The target was an immunity protein 63 domain-containing protein from Xanthomonadaceae, with the sequence: MCDKLGHEWPLYAVPRHDGSPHVEVSGDQLSYVVTERGSEFERRTTTSQDDLLYWLTSDMVFSLAGHYELNHREAGRDFRRIMFARELELMGRINPAWRERKEAEILDILARHPYRDENEA

The starting binder was a nanobody (VHH), with the sequence: QVQLQESGGGLVQAGGSLRLSCAASGNISNYYNVGWYRQAPGKERELVAGIDIIMIPRYADSVKGRFTISRDNAKNTVYLQMNSLKPEDTAVYYCAVGNRFGSFSEKNFVYWGQGTQVTVSS

Modelled complex:
Amino acid sequence: MCDKLGHEWPLYAVPRHDGSPHVEVSGDQLSYVVTERGSEFERRTTTSQDDLLYWLTSDMVFSLAGHYELNHREAGRDFRRIMFARELELMGRINPAWRERKEAEILDILARHPYRDENEA
Amino acid sequence: QVQLQESGGGLVQAGGSLRLSCAASGNISNYYNVGWYRQAPGKERELVAGIDIIMIPRYADSVKGRFTISRDNAKNTVYLQMNSLKPEDTAVYYCAVGNRFGSFSEKNFVYWGQGTQVTVSS
């Protein structure tokens, strides 16, 4: 699986060194890599095709949810409420296990940065 | 239009700490990613730390574990806590904001502060 994925991905994911992600394959290891001006800022490595697809899909879902939120804003409410709900909805349509994984990540974010609506004390 | 003003720079001995602040003139909480950049003499400006609109931080390898970025959206302020400072951290530090849909590439950062000098003596 990763050899087939890596064979196809290197043709499409040449690093552009502009902060966008690319994929690297080395043996059975798959890496999600972010570079800027030749410097590396992020690397996530896995032997699981599911992990790699989750990370790439998460980037797409984050962008779609962000655009959705801009078009459906609710005054006085933390914008993340709409964004996170949309991310979970999109992930659930794609892969129910990925919805649960995204929800755990969101709960972890909220534990450190609770929602804050405009009029809450 | 967003105006950014850094503060908290100065001279510190190696091993010391500084906390940089970046105050924004407008609401940046749900529109902008925020980055701290630095530029040492004769070098290109480089991203040190960034934080997105959902509060996920990222760090250059050279500062990971020593620096912490945070944002206080109620105060429209972003912070960079710099611990265990080294002489190679000496630079002008800039706060910058970029569109929430862009990557943390310098080209995507549209508003920049004037910079604050950090000098770490050995």
């Amino acid at each position: 699986m990763c050899d087939k994925l890596g064979h196809e991905w290197p043709l499409y994911a040449v690093p552009r060194h502009d902060g966008s992600p690319h994929v690297e394959v080395s043996g059975d290891q798959l890496s999600y890599v972010v570079t800027e001006r030749g410097s590396e800022f992020e690397r996530r490595t896995t032997t699981s095709q599911d992990d790699l697809l989750y990370w790439l899909t998460s980037d797409m879902v984050f962008s779609l949810a962000g655009h959705y939120e801009l078009n459906h804003r609710e005054a006085g409410r933390d914008f993340r409420r709409i964004m996170f709900a949309r991310e979970l909805e999109l992930m659930g349509r794609i892969n129910p296990a990925w919805r649960e994984r995204k929800e755990a990540e969101i709960l972890d974010i909220l534990a450190r940065h609770p929602y804050r609506d405009e009029n809450e004390a | 239009q967003v105006q950014l003003q850094e503060s908290g720079g100065g001279l510190v001995q190696a091993g010391g700490s500084l906390r940089l602040s970046c105050a924004a003139s407008g609401n940046i909480s749900n529109y902008y990613n925020v980055g701290w950049y630095r530029q040492a003499p004769g070098k290109e400006r480089e991203l040190v730390a960034g934080i997105d609109i959902i509060m996920i931080p990222r760090y250059a390898d050279s500062v990971k574990g020593r620096f912490t970025i945070s944002r206080d959206n109620a105060k429209n302020t972003v912070y960079l806590q710099m611990n265990s400072l080294k002489p190679e951290d000496t630079a002008v530090y800039y706060c910058a904001v970029g569109n929430r849909f862009g990557s943390f590439s310098e080209k995507n950062f549209v508003y920049w502060g004037q910079g604050t000098q950090v000098t770490v003596s050995s």

The site comprised a helical surface, including target Phe62, Gly66, Leu70, Phe79 and Phe84, and neighbouring loops and strands bearing Asp18 to Pro21, Arg37, Phe41, Arg73 and His113. Residues are numbered sequentially along each chain, not by an antibody scheme. All structures and binding outcomes here were computed, and none was measured in an assay. Each step was compared with the parent, meaning the best design up to that point.

In step 1, replacing binder tyrosine 59 with leucine was predicted to be highly detrimental to binding. This CDR2 tyrosine had only grazed target Phe41, and the variant could not be placed reliably on the target. So slight a contact did not explain the loss, although the ring may have supported the binder's own structure.

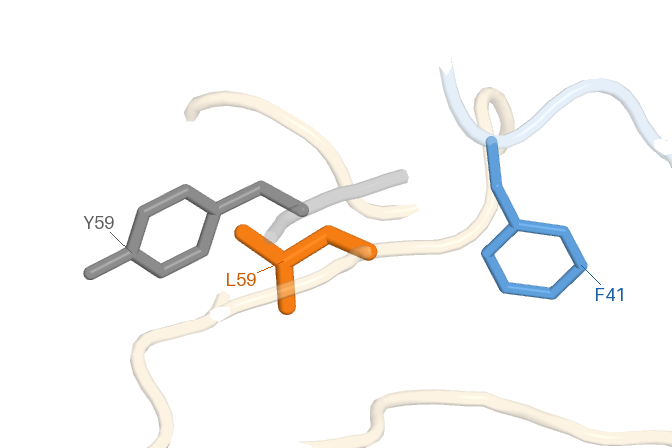
Tyrosine 59 to leucine near target Phe41, with the old side chain gray, the new one orange and target residues blue. Only one of the repeated predictions is pictured each time, with dashes for its possible hydrogen bonds; the text follows the consensus of the predictions, so the two can differ.

In step 2, arginine 100 to tyrosine in CDR3 produced far looser predicted binding than the parent. Arg100 had formed a salt bridge with target Glu69 and a hydrogen bond to the backbone of Gly66, despite lying near the like charge of Arg73. No dependable binding mode emerged with tyrosine, possibly because a neutral ring could not replace the charge pairing.

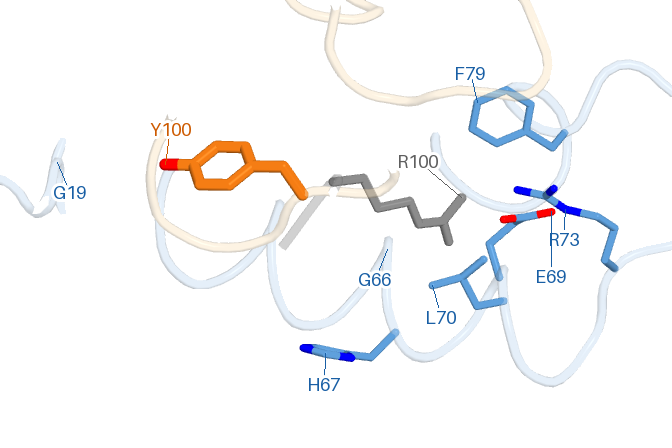
Arginine 100 to tyrosine, with target Gly66, Glu69, Leu70 and Arg73.

In step 3, the model indicated that asparagine 30 to glutamine strengthened the interface. In CDR1, Asn30 had rested against target Phe79. Gln30 kept that contact and also lay against target Arg73 and hydrogen-bonded to it, probably because the extra methylene extended the amide's reach. This variant became the parent.

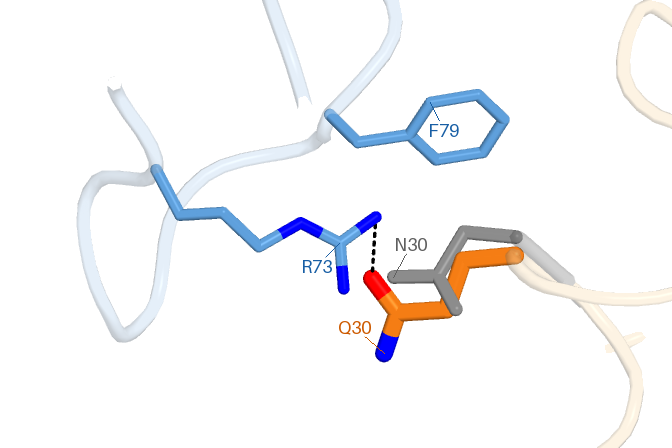
Asparagine 30 to glutamine, with target Arg73 and Phe79.

Step 4 combined serine 29 to alanine with phenylalanine 101 to tyrosine, and was predicted to be detrimental to binding. CDR1 position 29 only brushed target Phe79 with either residue. In CDR3, Tyr101 preserved the packing against target Gly66, His67 and Leu70 and added a hydrogen bond to the Gly66 backbone, but binder Gln30 lost its bond to Arg73. The effects of the two replacements could not be separated.

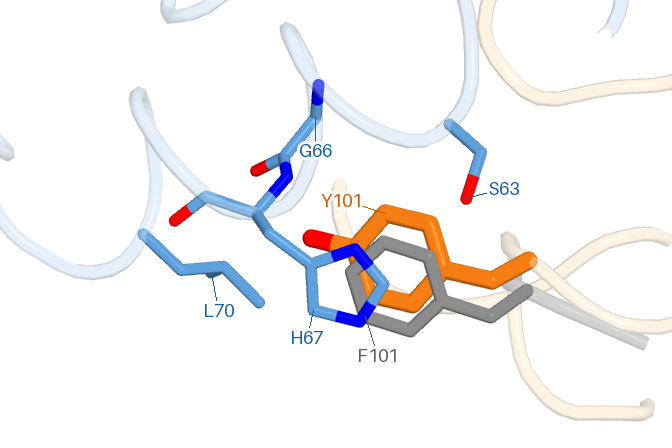
Phenylalanine 101 to tyrosine, with target Ser63, Gly66, His67 and Leu70.

In step 5, tyrosine 31 to methionine gave much looser predicted binding. The CDR1 tyrosine had both hydrogen-bonded to target Arg73 and lain against it, whereas the variant had no reliable placement. Methionine probably lacked a group polar enough to engage that arginine.

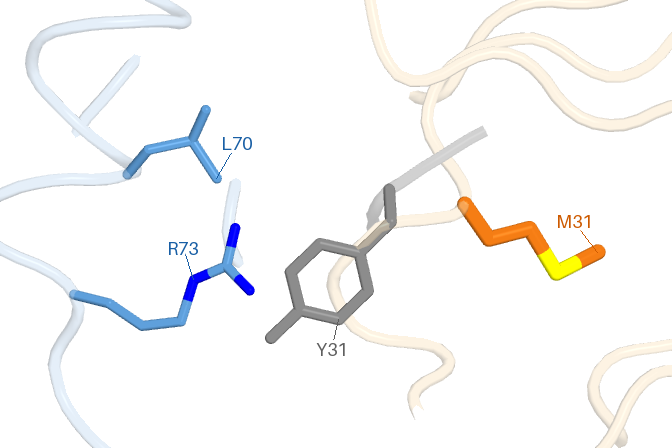
Tyrosine 31 to methionine, with target Leu70 and Arg73.

In step 6, methionine 55 to glycine together with arginine 100 to valine greatly weakened the modelled interface. Met55 in CDR2 had packed against target His113, while Arg100 had engaged Gly66, Glu69 and Leu70. The variant's position on the target was uncertain. Glycine removed a packing side chain and valine removed a charge, and either could have been responsible.

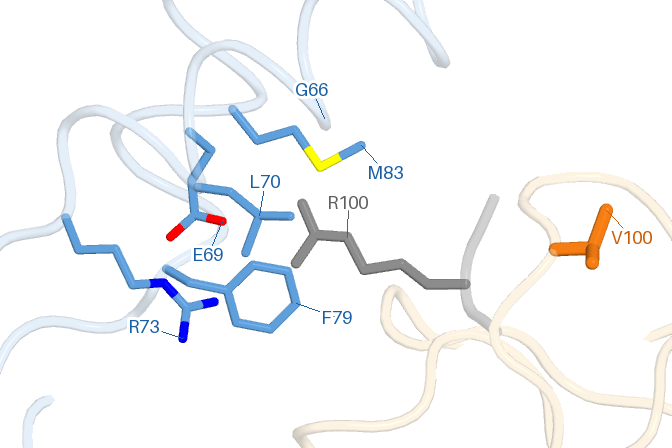
Arginine 100 to valine, with the variant laid onto the earlier design's pose, beside target Gly66, Glu69, Leu70 and Arg73.

In step 7, arginine 100 to histidine was predicted to harm binding. Shorter and largely uncharged, His100 held no stable contact with the target. CDR1 contacts also changed: binder Tyr32 reached target Gly66 and Glu69, and the Gln30 backbone bonded to Arg73, but Gln30 left Phe79 and Tyr31 left Arg73. The new contacts apparently did not make up for those lost.

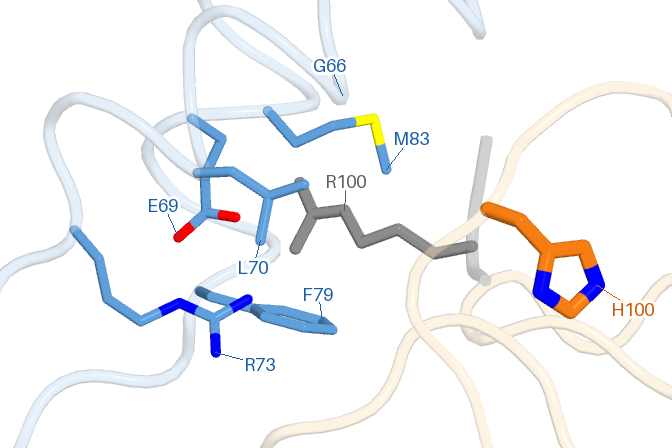
Arginine 100 to histidine, with target Gly66, Glu69, Leu70 and Arg73.

In step 8, methionine 55 to phenylalanine produced tighter predicted binding than the parent. Phe55 retained the contact with target His113 and extended to Arg80. A flat aromatic ring can lie against both histidine and arginine side chains, which may explain the gain. The replacement was carried forward alongside Gln30.

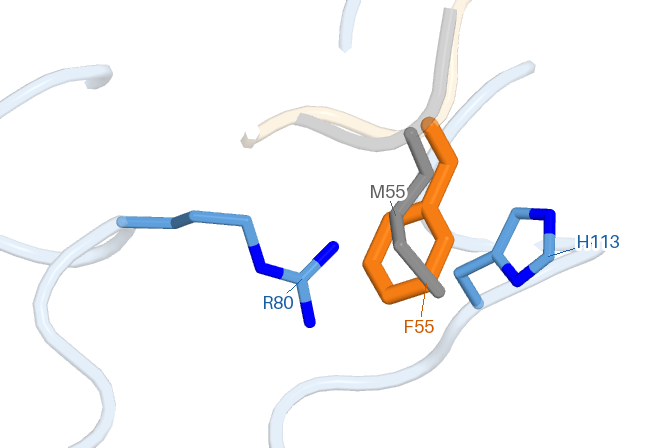
Methionine 55 to phenylalanine, with target Arg80 and His113.

In step 9, serine 29 to tyrosine with glutamate 106 to phenylalanine left the modelled interface about as strong as before. Tyr29 turned a marginal contact with target Phe79 into packing and hydrogen-bonded to Arg80, and binder Ile53 gained contact with Phe62. In CDR3, Phe106 lay against target Arg37, giving up the glutamate's salt bridge to it and a backbone hydrogen bond to Glu36. The parent was retained.

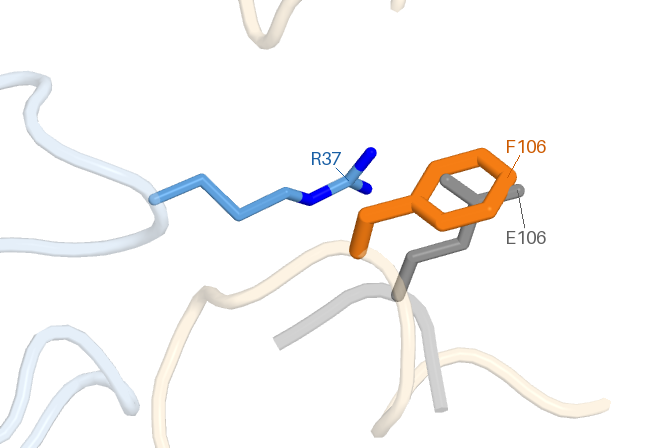
Glutamate 106 to phenylalanine, with target Arg37.

In step 10, isoleucine 53 to proline was predicted to be strongly detrimental. This CDR2 isoleucine had packed against target Phe79 and Met83. The variant bound in a different pose, with Pro53 against Phe62 instead. Proline may have fitted the hydrophobic patch poorly or constrained the loop backbone.

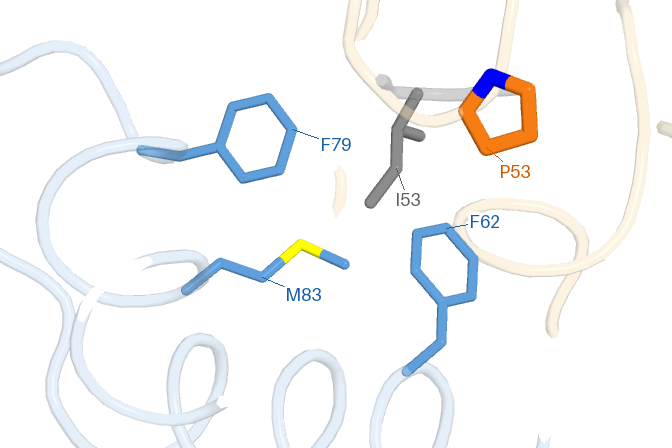
Isoleucine 53 to proline, with target Phe62, Phe79 and Met83.

In step 11, serine 29 to tyrosine alone gave predicted binding equivalent to the parent's, and was not kept. Where serine had scarcely met target Phe79, Tyr29 packed against it and hydrogen-bonded to Asp78 and Arg80. These contacts did not explain the lack of gain. Read with step 9, the result suggested that phenylalanine at position 106 was also roughly neutral, at least alongside Tyr29.

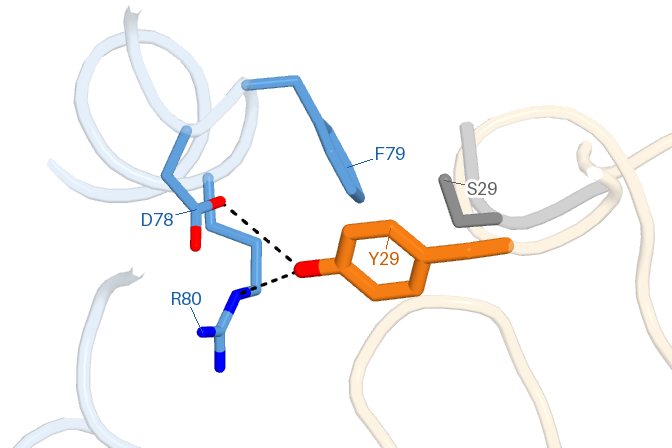
Serine 29 to tyrosine, with target Asp78, Phe79 and Arg80.

In step 12, the model indicated that glutamine 30 to isoleucine with tyrosine 59 to arginine severely weakened the interface. The pose changed, and Ile30 lay against target Phe62, Ser63 and Gly66, away from the glutamine's partners Arg73 and Phe79. Arg59 made no lasting contact, where tyrosine had grazed target Phe41. Loss of either the amide or the ring could have contributed, the latter being consistent with step 1.

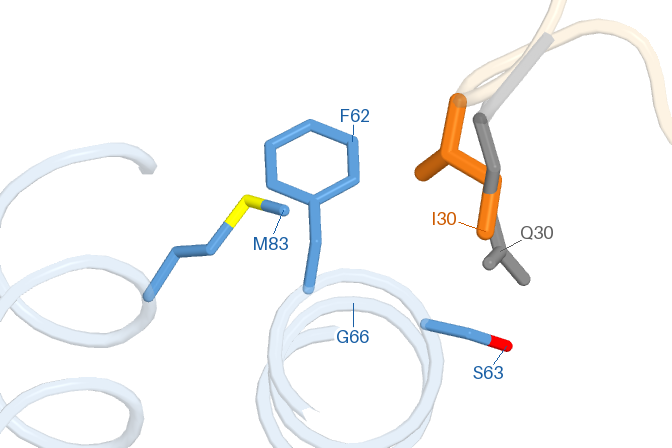
Glutamine 30 to isoleucine, with the old binder laid onto the new pose, beside target Phe62, Ser63, Gly66 and Met83.

Step 13, isoleucine 53 to tyrosine with isoleucine 54 to leucine, was predicted to be unfavorable for binding. In an altered pose, Tyr53 met target Phe62 instead of Phe79 and Met83. Leu54 kept Arg80 and Phe84 but exchanged Phe62 for Ile109. As in step 10, replacing Ile53 accompanied a change of pose, suggesting that its shape mattered, although Leu54 may have shared responsibility.

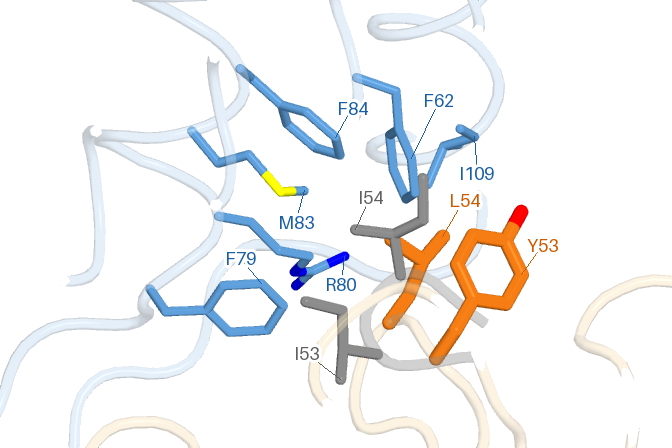
Isoleucine 53 to tyrosine and isoleucine 54 to leucine, with target Phe62, Phe79, Arg80, Met83, Phe84 and Ile109.

In step 14, arginine 100 to leucine with phenylalanine 101 to histidine produced far looser predicted binding. The pose shifted: Leu100 only skimmed target Ser63, with no salt bridge to Glu69, and His101 moved from Gly66, His67 and Leu70 to Phe62 and Ser63. Binder Asn27 gained a hydrogen bond to target Glu118 and Tyr32 met Gly66 and Met83, while Tyr31 lost Arg73 and Ile56 lost Ile109. The result again fitted a need for arginine at position 100, though His101 was not tested separately.

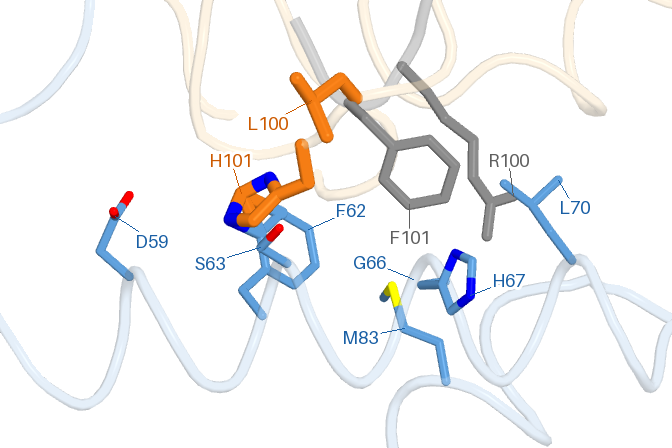
Arginine 100 to leucine and phenylalanine 101 to histidine, with target Phe62, Ser63, Gly66, His67 and Leu70.

In step 15, tyrosine 31 to aspartate with serine 103 to phenylalanine strengthened the modelled interface, and both were kept. Asp31 formed a salt bridge with target Arg73 in place of the tyrosine's hydrogen bond and packing, supplying a polar partner as methionine could not. In CDR3, Ser103 had touched target Gly19 and bonded to the Asp18 backbone; Phe103 gave up that bond and spread across Gly19, Ser20 and Pro21. Binder Arg100 lost its bond to the Gly66 backbone. Either the charge pairing or the broader packing could have produced the gain.

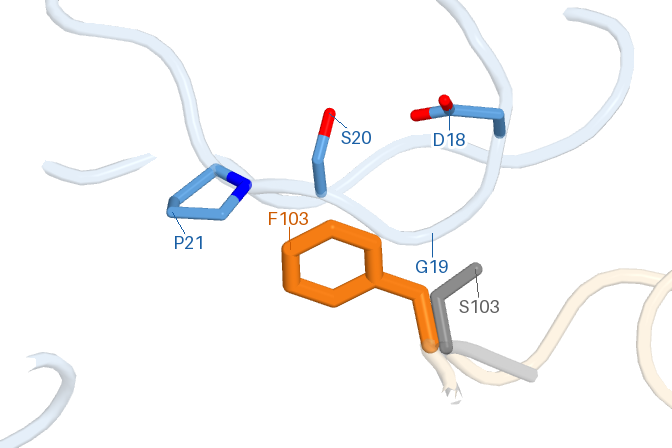
Serine 103 to phenylalanine, with target Asp18, Gly19, Ser20 and Pro21.

This variant, carrying Gln30, Asp31, Phe55 and Phe103, was the best overall. Its interface was modelled with confidence, and it was predicted to bind far better than the starting nanobody. Its sequence was: QVQLQESGGGLVQAGGSLRLSCAASGNISQDYNVGWYRQAPGKERELVAGIDIIFIPRYADSVKGRFTISRDNAKNTVYLQMNSLKPEDTAVYYCAVGNRFGFFSEKNFVYWGQGTQVTVSS

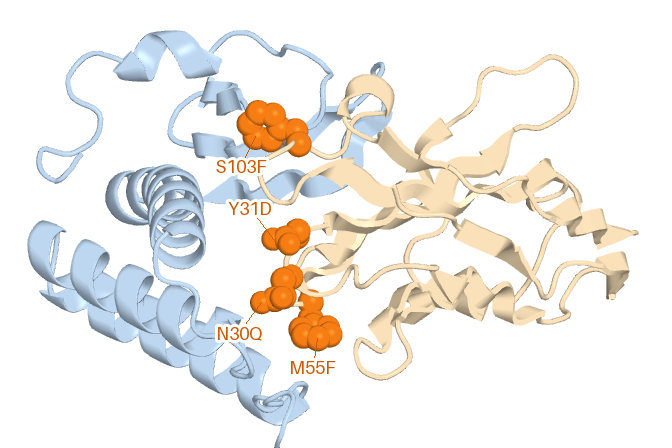
The final complex, with the target pale blue, the binder pale orange and side chains that differ from the start as orange spheres.

For this target, the predictions favored a hydrophobic CDR2: Ile53 against target Phe79 and Met83, Ile54 against Phe62, Arg80 and Phe84, an aromatic ring at 55 against Arg80 and His113, and Ile56 against Ile109. In CDR3 they favored Arg100 paired with target Glu69, and retained Phe101 over Gly66, His67 and Leu70. In CDR1 they favored glutamine at 30 beside target Arg73 and Phe79, and an oxygen-bearing side chain at 31 to engage Arg73. Asp31 and a phenylalanine at 103, covering the target's Gly19 to Pro21 loop, were supported only as a pair.

The predictions argued against uncharged residues at binder position 100, methionine at 31, proline at 53 and replacement of Tyr59, despite its slight contact. Extra contacts from position 29 brought no predicted benefit, and every variant that moved to another pose fared worse than its parent.